Scientist: The target is a BrnT family toxin from Marispirochaeta: MEIIWDSKKNRANLKKHGISFEEASDLFKAPNGLILELYDFEHSIEEDRIISIGPILRGTIVVVSVERDDGNTISIISARFATKKEQTLYSEEIARISHE

The starting antibody Fv, numbered sequentially along each chain, is: VH: EVQLVQSGAEVKKPGSSVKVSCKASGYTFNSYSINWVRQAPGQGLEWMGEIILKHDMTFYAQKFQGRVTITADKSTSTAYMELSSLRSEDTAVYYCAREVKVGRDIYTMDYWGQGTTVTVSS VL: DIQMTQSPSSLSASVGDRVTITCRISENINIALAWYQQKPGKAPKLLIYAASNLADGVPSRFSGSGSGTDFTLTISSLQPEDFATYYCQHGDKALTTFGQGTKLEIK

Predicted structure:
């Protein structure tokens, strides 16, 4: 599996959110915890858009990506740190899954 | 006072590389981005890339991807731009410039180095 | 890609004239536009940022206006030291782009 991105989007994301796509890609590479994936039905017209929530070293992040090349390639569109509400929802869902 | 002082003029042969330095003073080096812009004789300004020192990240214009490398030495407050596989059309004045955020999603270059002339000839 | 087009490419004017230079951009960039002055053999100097704000030390005869796709640099009363090339520039979090330049010759 390959992880790619647009350099202009990466630059914009770093300046806007303080996180590079290089750092955000650690979400998919490191076995640090569970990743919650949501399919973005409203934006998945031509390509499958996926919202991934999970941990990297600096905290919990939210990554928007698309799958390409029959699922062999992930293209990162945006990444940001999760809000306090999102962190709570993530923790609650992980706890629910862990109980069964 | 903010100053950007660049290395001296260079004459290079096709196929070689050049490394231009840009020493910053008068401000907190790590808090700002340094951009590299070139200008061929009689031509306009062309953005080459930048280093975002706060995050240790570099970005390059597509035209120069693979030939340009931008680095910095934080201990000497010096940025570097190296251009490889030089051609005659790389003959230009090369500038470094400090980027500043002047509004929401608005960036400009408020201080410039004096320029470094690079001449590529057989 | 953003296209930035300056008009005119060059002009000659007399001391005391009002000079207007335009920059047209292929997309709406709100007010994210700067103007630079470059004299022969010198680095560019910031004149105007965020469409209309004078940079420190820039004479009040320089002004900028516009928003969206059409921007103007005006010199209200041309001085001999205003002989230069003028560049518009767009910079946001994603892009850094320059116009092709306008050469102003004092006649």
């Amino acid at each position: 599996m390959e992880i790619i991105w647009d350099s202009k989007k990466n630059r914009a994301n770093l300046k806007k959110h303080g996180i590079s796509f290089e750092e955000a890609s650690d979400l998919f590479k490191a076995p640090n915890g569970l990743i919650l994936e949501l399919y973005d039905f409203e934006h998945s017209i031509e390509e499958d858009r996926i919202i991934s929530i999970g941990p990297i070293l600096r905290g919990t992040i939210v990554v928007v990506s698309v799958e390409r090349d029959d699922g062999n390639t992930i293209s990162i569109i945006s990444a940001r740190f999760a809000t306090k509400k999102e962190q709570t929802l993530y923790s609650e869902e992980i706890a629910r899954i862990s109980h069964e | 006072e903010v100053q950007l002082v660049q290395s001296g003029a260079e004459v290079k042969k096709p196929g070689s590389s050049v490394k231009v330095s840009c020493k910053a003073s008068g401000y907190t080096f790590n808090s700002y981005s340094i951009n590299w812009v070139r200008q061929a004789p009689g031509q306009g300004l062309e953005w080459m890339g930048e280093i975002i020192l706060k995050h240790d990240m570099t970005f390059y214009a597509q035209k120069f991807q693979g030939r340009v490398t931008i680095t910095a030495d934080k201990s000497t407050s010096t940025a570097y731009m190296e251009l490889s596989s030089l051609r005659s059309e790389d003959t230009a004045v090369y500038y470094c410039a400090r980027e500043v955020k002047v509004g929401r999603d608005i960036y400009t270059m408020d201080y410039w180095g004096q320029g470094t002339t690079v001449t590529v000839s057989s | 890609d953003i296209q930035m087009t300056q008009s005119p490419s060059s002009l000659s004017a007399s001391v005391g004239d009002r000079v207007t230079i335009t920059c047209r951009i292929s997309e709406n960039i709100n007010i994210a536009l700067a103007w630079y002055q470059q004299k022969p053999g010198k680095a560019p100097k910031l004149l105007i940022y965020a469409a209309s704000n004078l940079a420190d030390g820039v004479p009040s005869r320089f002004s900028g206006s516009g928003s969206g796709t059409d921007f103007t640099l005006t010199i209200s009363s041309l001085q001999p030291e205003d002989f230069a090339t003028y560049y518009c520039q767009h910079g946001d979090k994603a892009l850094t782009t320059f116009g092709q330049g306008t050469k102003l010759e004092i006649k």

Colleague: All structures and changes in binding here are predictions, not measurements.

Scientist: Gain, loss or no change from heavy-chain Y107->F with light-chain L95->G?

Colleague: A large predicted loss. In the starting design, Y107 rests against target K15 and L95 against target K8. Without the tyrosine hydroxyl and the leucine side chain, no reliable bound structure emerges. Either mutation could be responsible, and the start remains the working design.

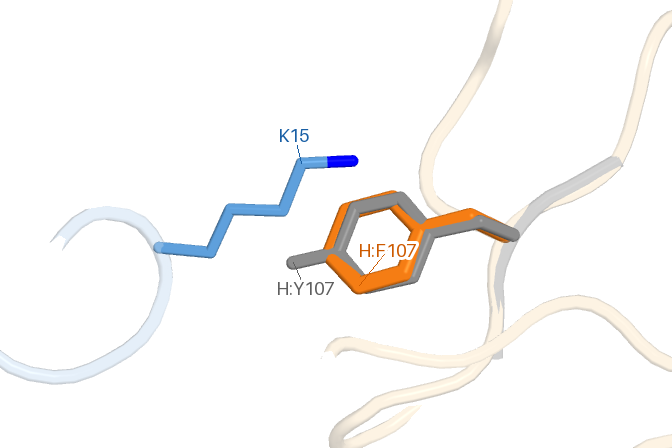
Heavy-chain Y107->F beside target K15, with the old side chain gray, the new one orange and the target blue. Only one of the repeated predictions is pictured each time, with dashes for its possible hydrogen bonds; the text counts only contacts that most of the models share.

Scientist: Would you classify heavy-chain F59->Y as affinity-enhancing, affinity-reducing or neutral?

Colleague: Strongly affinity-reducing, as modelled. F59, in CDR-H2, lies against target N10, R11 and L14, whereas the tyrosine variant cannot be placed with confidence. Only a hydroxyl is added, which suggests this patch has little room for an extra polar group.

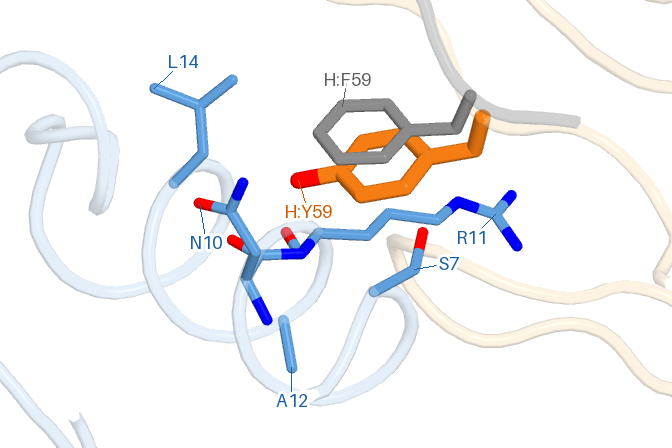
Heavy-chain F59->Y overlaid on the earlier pose, near target N10, R11 and L14.

Scientist: Choose one label for heavy-chain E50->G with light-chain A94->S: beneficial, detrimental or neutral.

Colleague: Predicted to be very detrimental. E50 forms salt bridges with target R11 and K15, and A94 has a backbone hydrogen bond with that arginine. The variant's binding mode is uncertain. Removing the negative charge is a plausible cause, though the serine's effect can't be separated out.

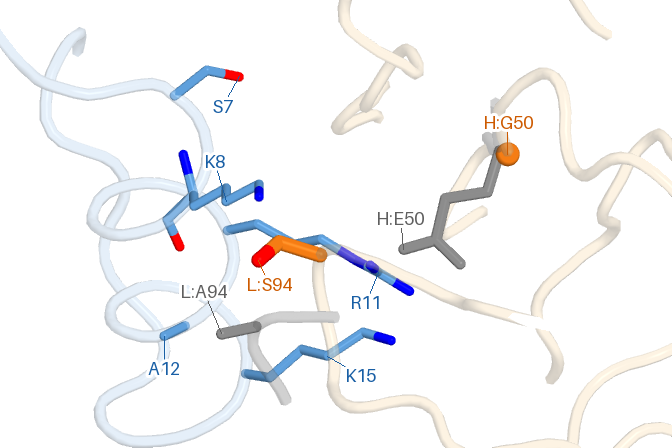
Heavy-chain E50->G and light-chain A94->S overlaid on the earlier pose, near target K8, R11 and K15.

Scientist: Good or bad for binding: light-chain L95->G with light-chain T96->Y?

Colleague: Neither, by prediction. L95's packing against target K8 and T96's hydrogen bond to target R11 give way to glancing contacts, G95 with R11 and Y96 with R11 and target K15. Heavy-chain W47 also leaves R11, light-chain D1 loses its salt bridge to K8, and light-chain K93 leaves target A12. In exchange, light-chain D92 and K93 gain backbone hydrogen bonds to R11, and K93 meets K8. These shifts seem to cancel, and neither mutation is kept.

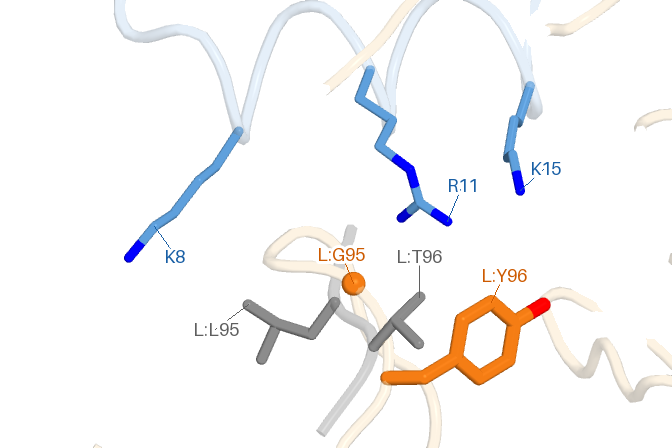
Light-chain L95->G and T96->Y with target K8, R11 and K15.

Scientist: I only have budget for variants that improve binding. Does heavy-chain I52->H qualify?

Colleague: It doesn't; predicted binding falls sharply. I52, in CDR-H2, sits against target K15, and the histidine variant finds no convincing fit. A polar ring may suit the lysine's hydrocarbon stem less well than an aliphatic side chain does.

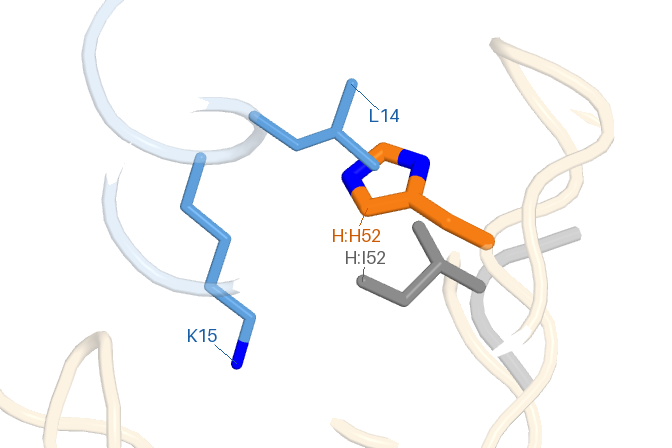
Heavy-chain I52->H with target L14 and K15.

Scientist: Is heavy-chain I52->V a gain, a loss or no change?

Colleague: A computed loss, though milder than with histidine. Valine stays hydrophobic and branched but is a carbon smaller, so it may fall short of target K15. With no dependable structure for the variant, that is only an inference.

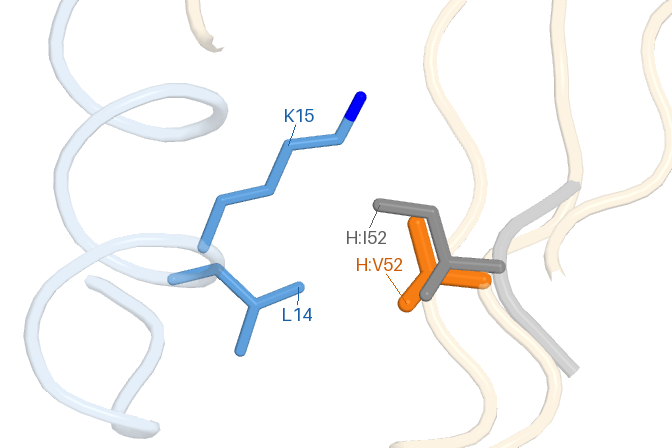
Heavy-chain I52->V with target L14 and K15.

Scientist: How would you classify heavy-chain F59->W with heavy-chain Y107->R?

Colleague: As strongly affinity-reducing in the prediction, with no trustworthy pose. Tryptophan may crowd target N10, R11 and L14 where phenylalanine fits, while arginine replaces the ring against target K15 with a like charge. Either or both could matter.

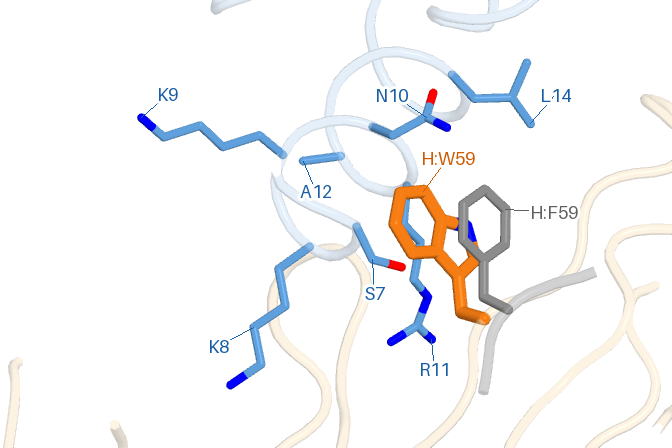
Heavy-chain F59->W overlaid on the earlier pose, near target N10, R11 and L14.

Scientist: Beneficial, detrimental or neutral: heavy-chain E99->D?

Colleague: Highly detrimental, as computed. E99, in CDR-H3, forms salt bridges with target R11 and K15, and the variant has no clear placement. Aspartate keeps the charge but is one methylene shorter, so reach appears to matter here.

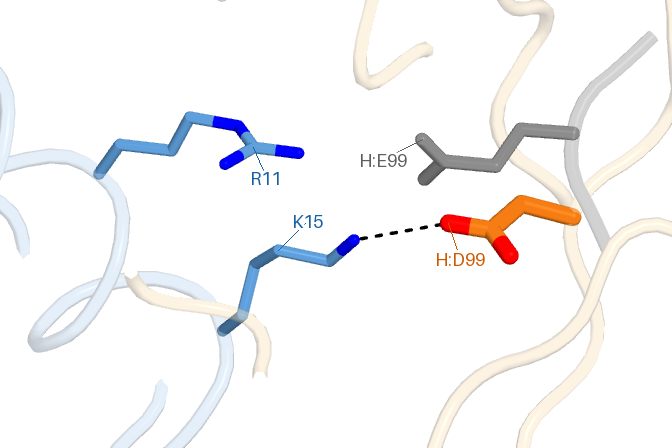
Heavy-chain E99->D with target R11 and K15.

Scientist: Is heavy-chain F59->P with light-chain A94->P good or bad for binding?

Colleague: Expected to be very bad, and the complex is no longer well defined. One proline removes the ring covering target N10, R11 and L14. The other constrains CDR-L3 where its backbone bonds to R11. Either might distort its loop.

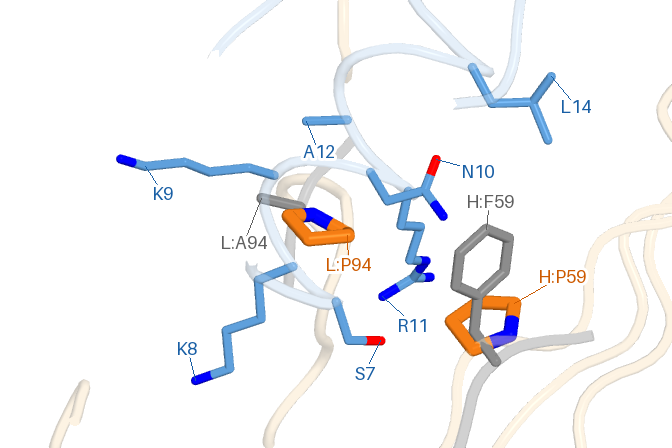
Heavy-chain F59->P and light-chain A94->P overlaid on the earlier pose, near target N10, R11 and L14.

Scientist: Does light-chain L95->F earn a place in my budget?

Colleague: It doesn't; modelled binding goes down. Leucine leans on target K8, but the phenylalanine's contacts can't be assigned reliably. A bulky, rigid ring may fit poorly beside that lysine.

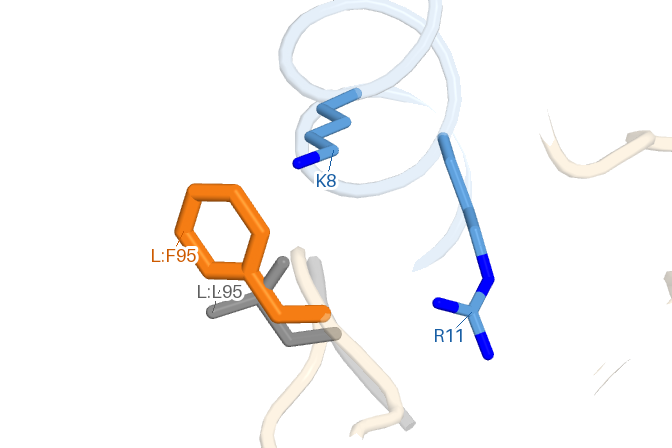
Light-chain L95->F with target K8 and R11.

Scientist: Gain, loss or no change from heavy-chain I52->M?

Colleague: Essentially no predicted change. Methionine keeps the contact with target K15 and also reaches target R11 and L14. This fits a preference for a sufficiently long aliphatic side chain, though the contacts don't explain why the wider reach brings no benefit. The working design keeps isoleucine.

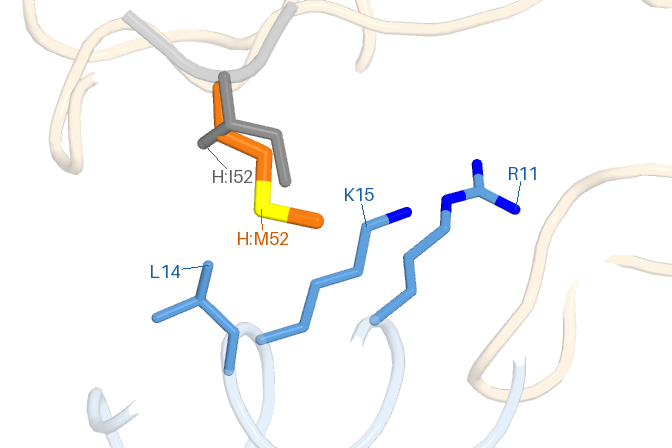
Heavy-chain I52->M with target R11, L14 and K15.

Scientist: Is heavy-chain I52->R affinity-enhancing, affinity-reducing or neutral?

Colleague: Predicted to be strongly affinity-reducing. Isoleucine's packing against target K15 is replaced by no credible arrangement. Arginine is long, like methionine, but its positive charge is probably unwelcome beside target R11 and K15.

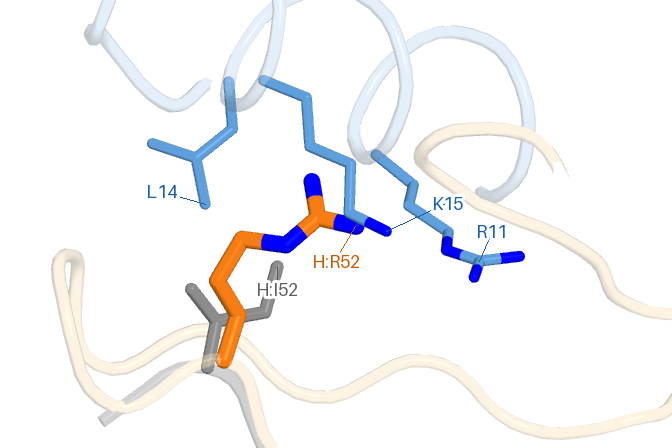
Heavy-chain I52->R overlaid on the earlier pose, near target R11, L14 and K15.

Scientist: Which label fits heavy-chain E50->L with heavy-chain Y107->K?

Colleague: Severely detrimental, by prediction, with the pose left in doubt. Leucine cannot make E50's salt bridges to target R11 and K15, and lysine puts a positive charge where Y107 meets K15. Both plausibly worsen the charge match, but their shares are unknown.

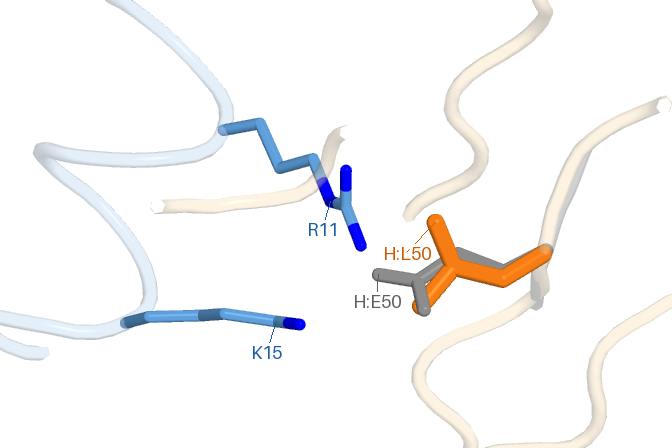
Heavy-chain E50->L overlaid on the earlier pose, near target R11 and K15.

Scientist: Good or bad for binding: light-chain L95->Q?

Colleague: Good, as modelled. Glutamine retains leucine's packing against target K8 and adds a hydrogen bond to it, while light-chain K93 gains a backbone-to-backbone hydrogen bond with target A12. A flexible side chain with a polar tip seems to suit this lysine. This variant becomes the working design.

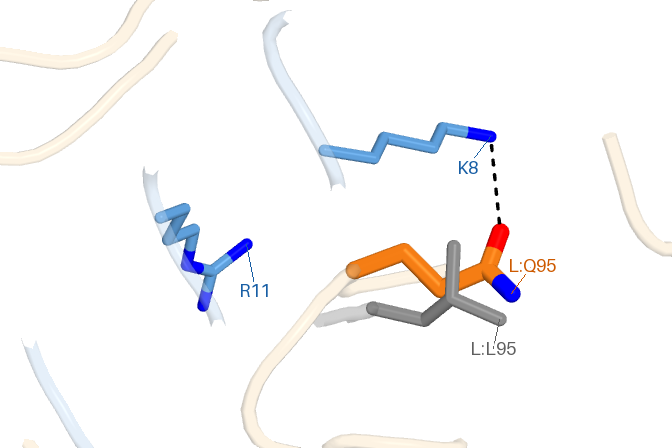
Light-chain L95->Q with target K8 and R11.

Scientist: On that background, does light-chain L33->V with light-chain K93->L qualify for the budget?

Colleague: It qualifies; predicted binding goes up. Position 33, in CDR-L1, has no consistent target contact before or after. L93 touches target A12, K15 and K16 as the lysine does, though without the backbone bond to A12. Heavy-chain M57 now reaches target E22, and heavy-chain Y107 hydrogen-bonds to the backbone of K15. Removing a positive charge beside the target's lysines may help, but neither mutation is tested alone. Both enter the working design.

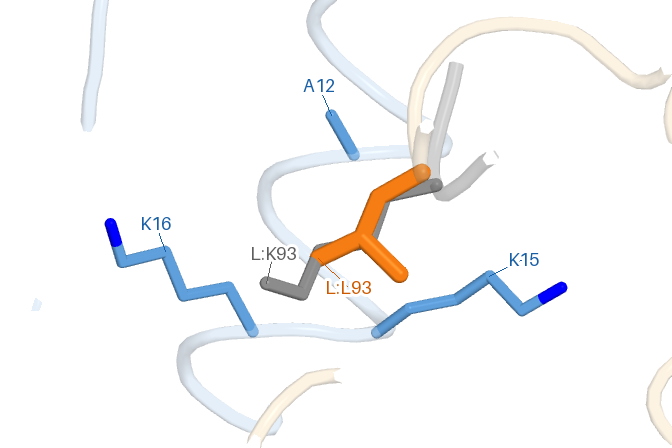
Light-chain K93->L with target A12, K15 and K16.

Scientist: Gain, loss or no change from light-chain A94->G?

Colleague: A computed gain. In the working design, A94 rests against target K8. Glycine instead makes a backbone hydrogen bond to target R11, as alanine does in the starting design. Its flexibility may let the altered loop recover that bond. The mutation is kept.

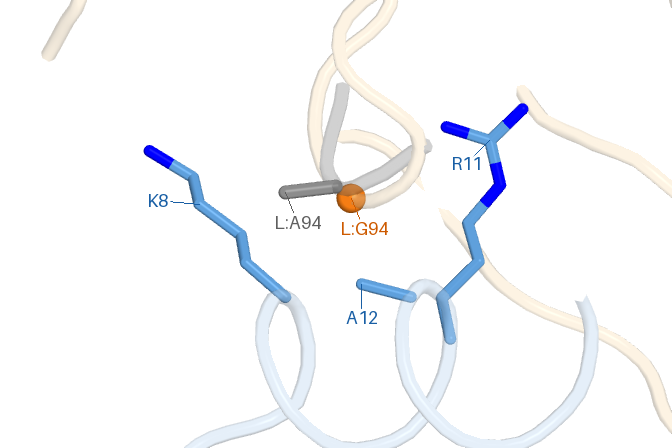
Light-chain A94->G with target K8, R11 and A12.

Scientist: Which design is best overall?

Colleague: The one carrying light-chain L33->V, K93->L, A94->G and L95->Q, with the heavy chain unchanged. It is predicted to be far better than the start, with moderate confidence in its interface: VH: EVQLVQSGAEVKKPGSSVKVSCKASGYTFNSYSINWVRQAPGQGLEWMGEIILKHDMTFYAQKFQGRVTITADKSTSTAYMELSSLRSEDTAVYYCAREVKVGRDIYTMDYWGQGTTVTVSS VL: DIQMTQSPSSLSASVGDRVTITCRISENINIAVAWYQQKPGKAPKLLIYAASNLADGVPSRFSGSGSGTDFTLTISSLQPEDFATYYCQHGDLGQTTFGQGTKLEIK

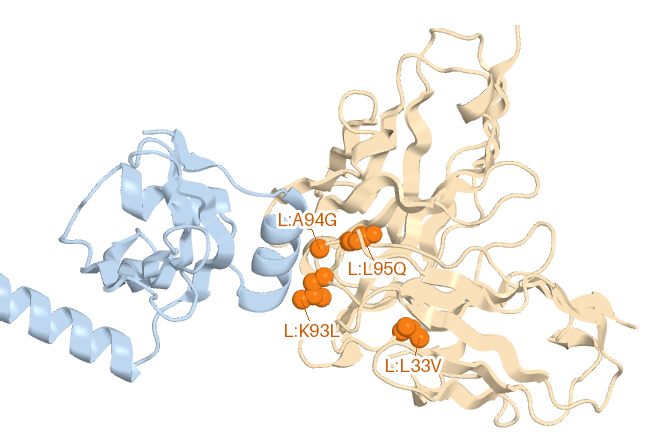
The whole final complex, with the target pale blue, the binder pale orange and side chains that differ from the start as orange spheres.

Scientist: What does this target want from a binder?

Colleague: The predictions favor acidic and hydrophobic side chains around a positively charged helix bearing target K8, R11, K15 and K16. They favor glutamate at heavy-chain 50, pairing with R11 and K15, and at heavy-chain 99, pairing with K15 in the final design. Heavy-chain 59 suits phenylalanine, and heavy-chain 52 isoleucine or methionine. Heavy-chain Y107 lies against K15, although it and E50 are only ever mutated alongside another residue.

In the light chain, the favored CDR-L3 has uncharged leucine at 93, glycine at 94 and glutamine at 95, with G94 and T96 hydrogen-bonding to target R11. The leucine's benefit isn't separated from that of V33, and Q95's contact with target K8 is absent from the final structure, so its lasting role is uncertain.

The predictions argue against adding positive charge near target R11 and K15, removing or shortening the glutamates, enlarging the ring at heavy-chain 59, placing a smaller or polar residue at heavy-chain 52, and putting phenylalanine at light-chain 95.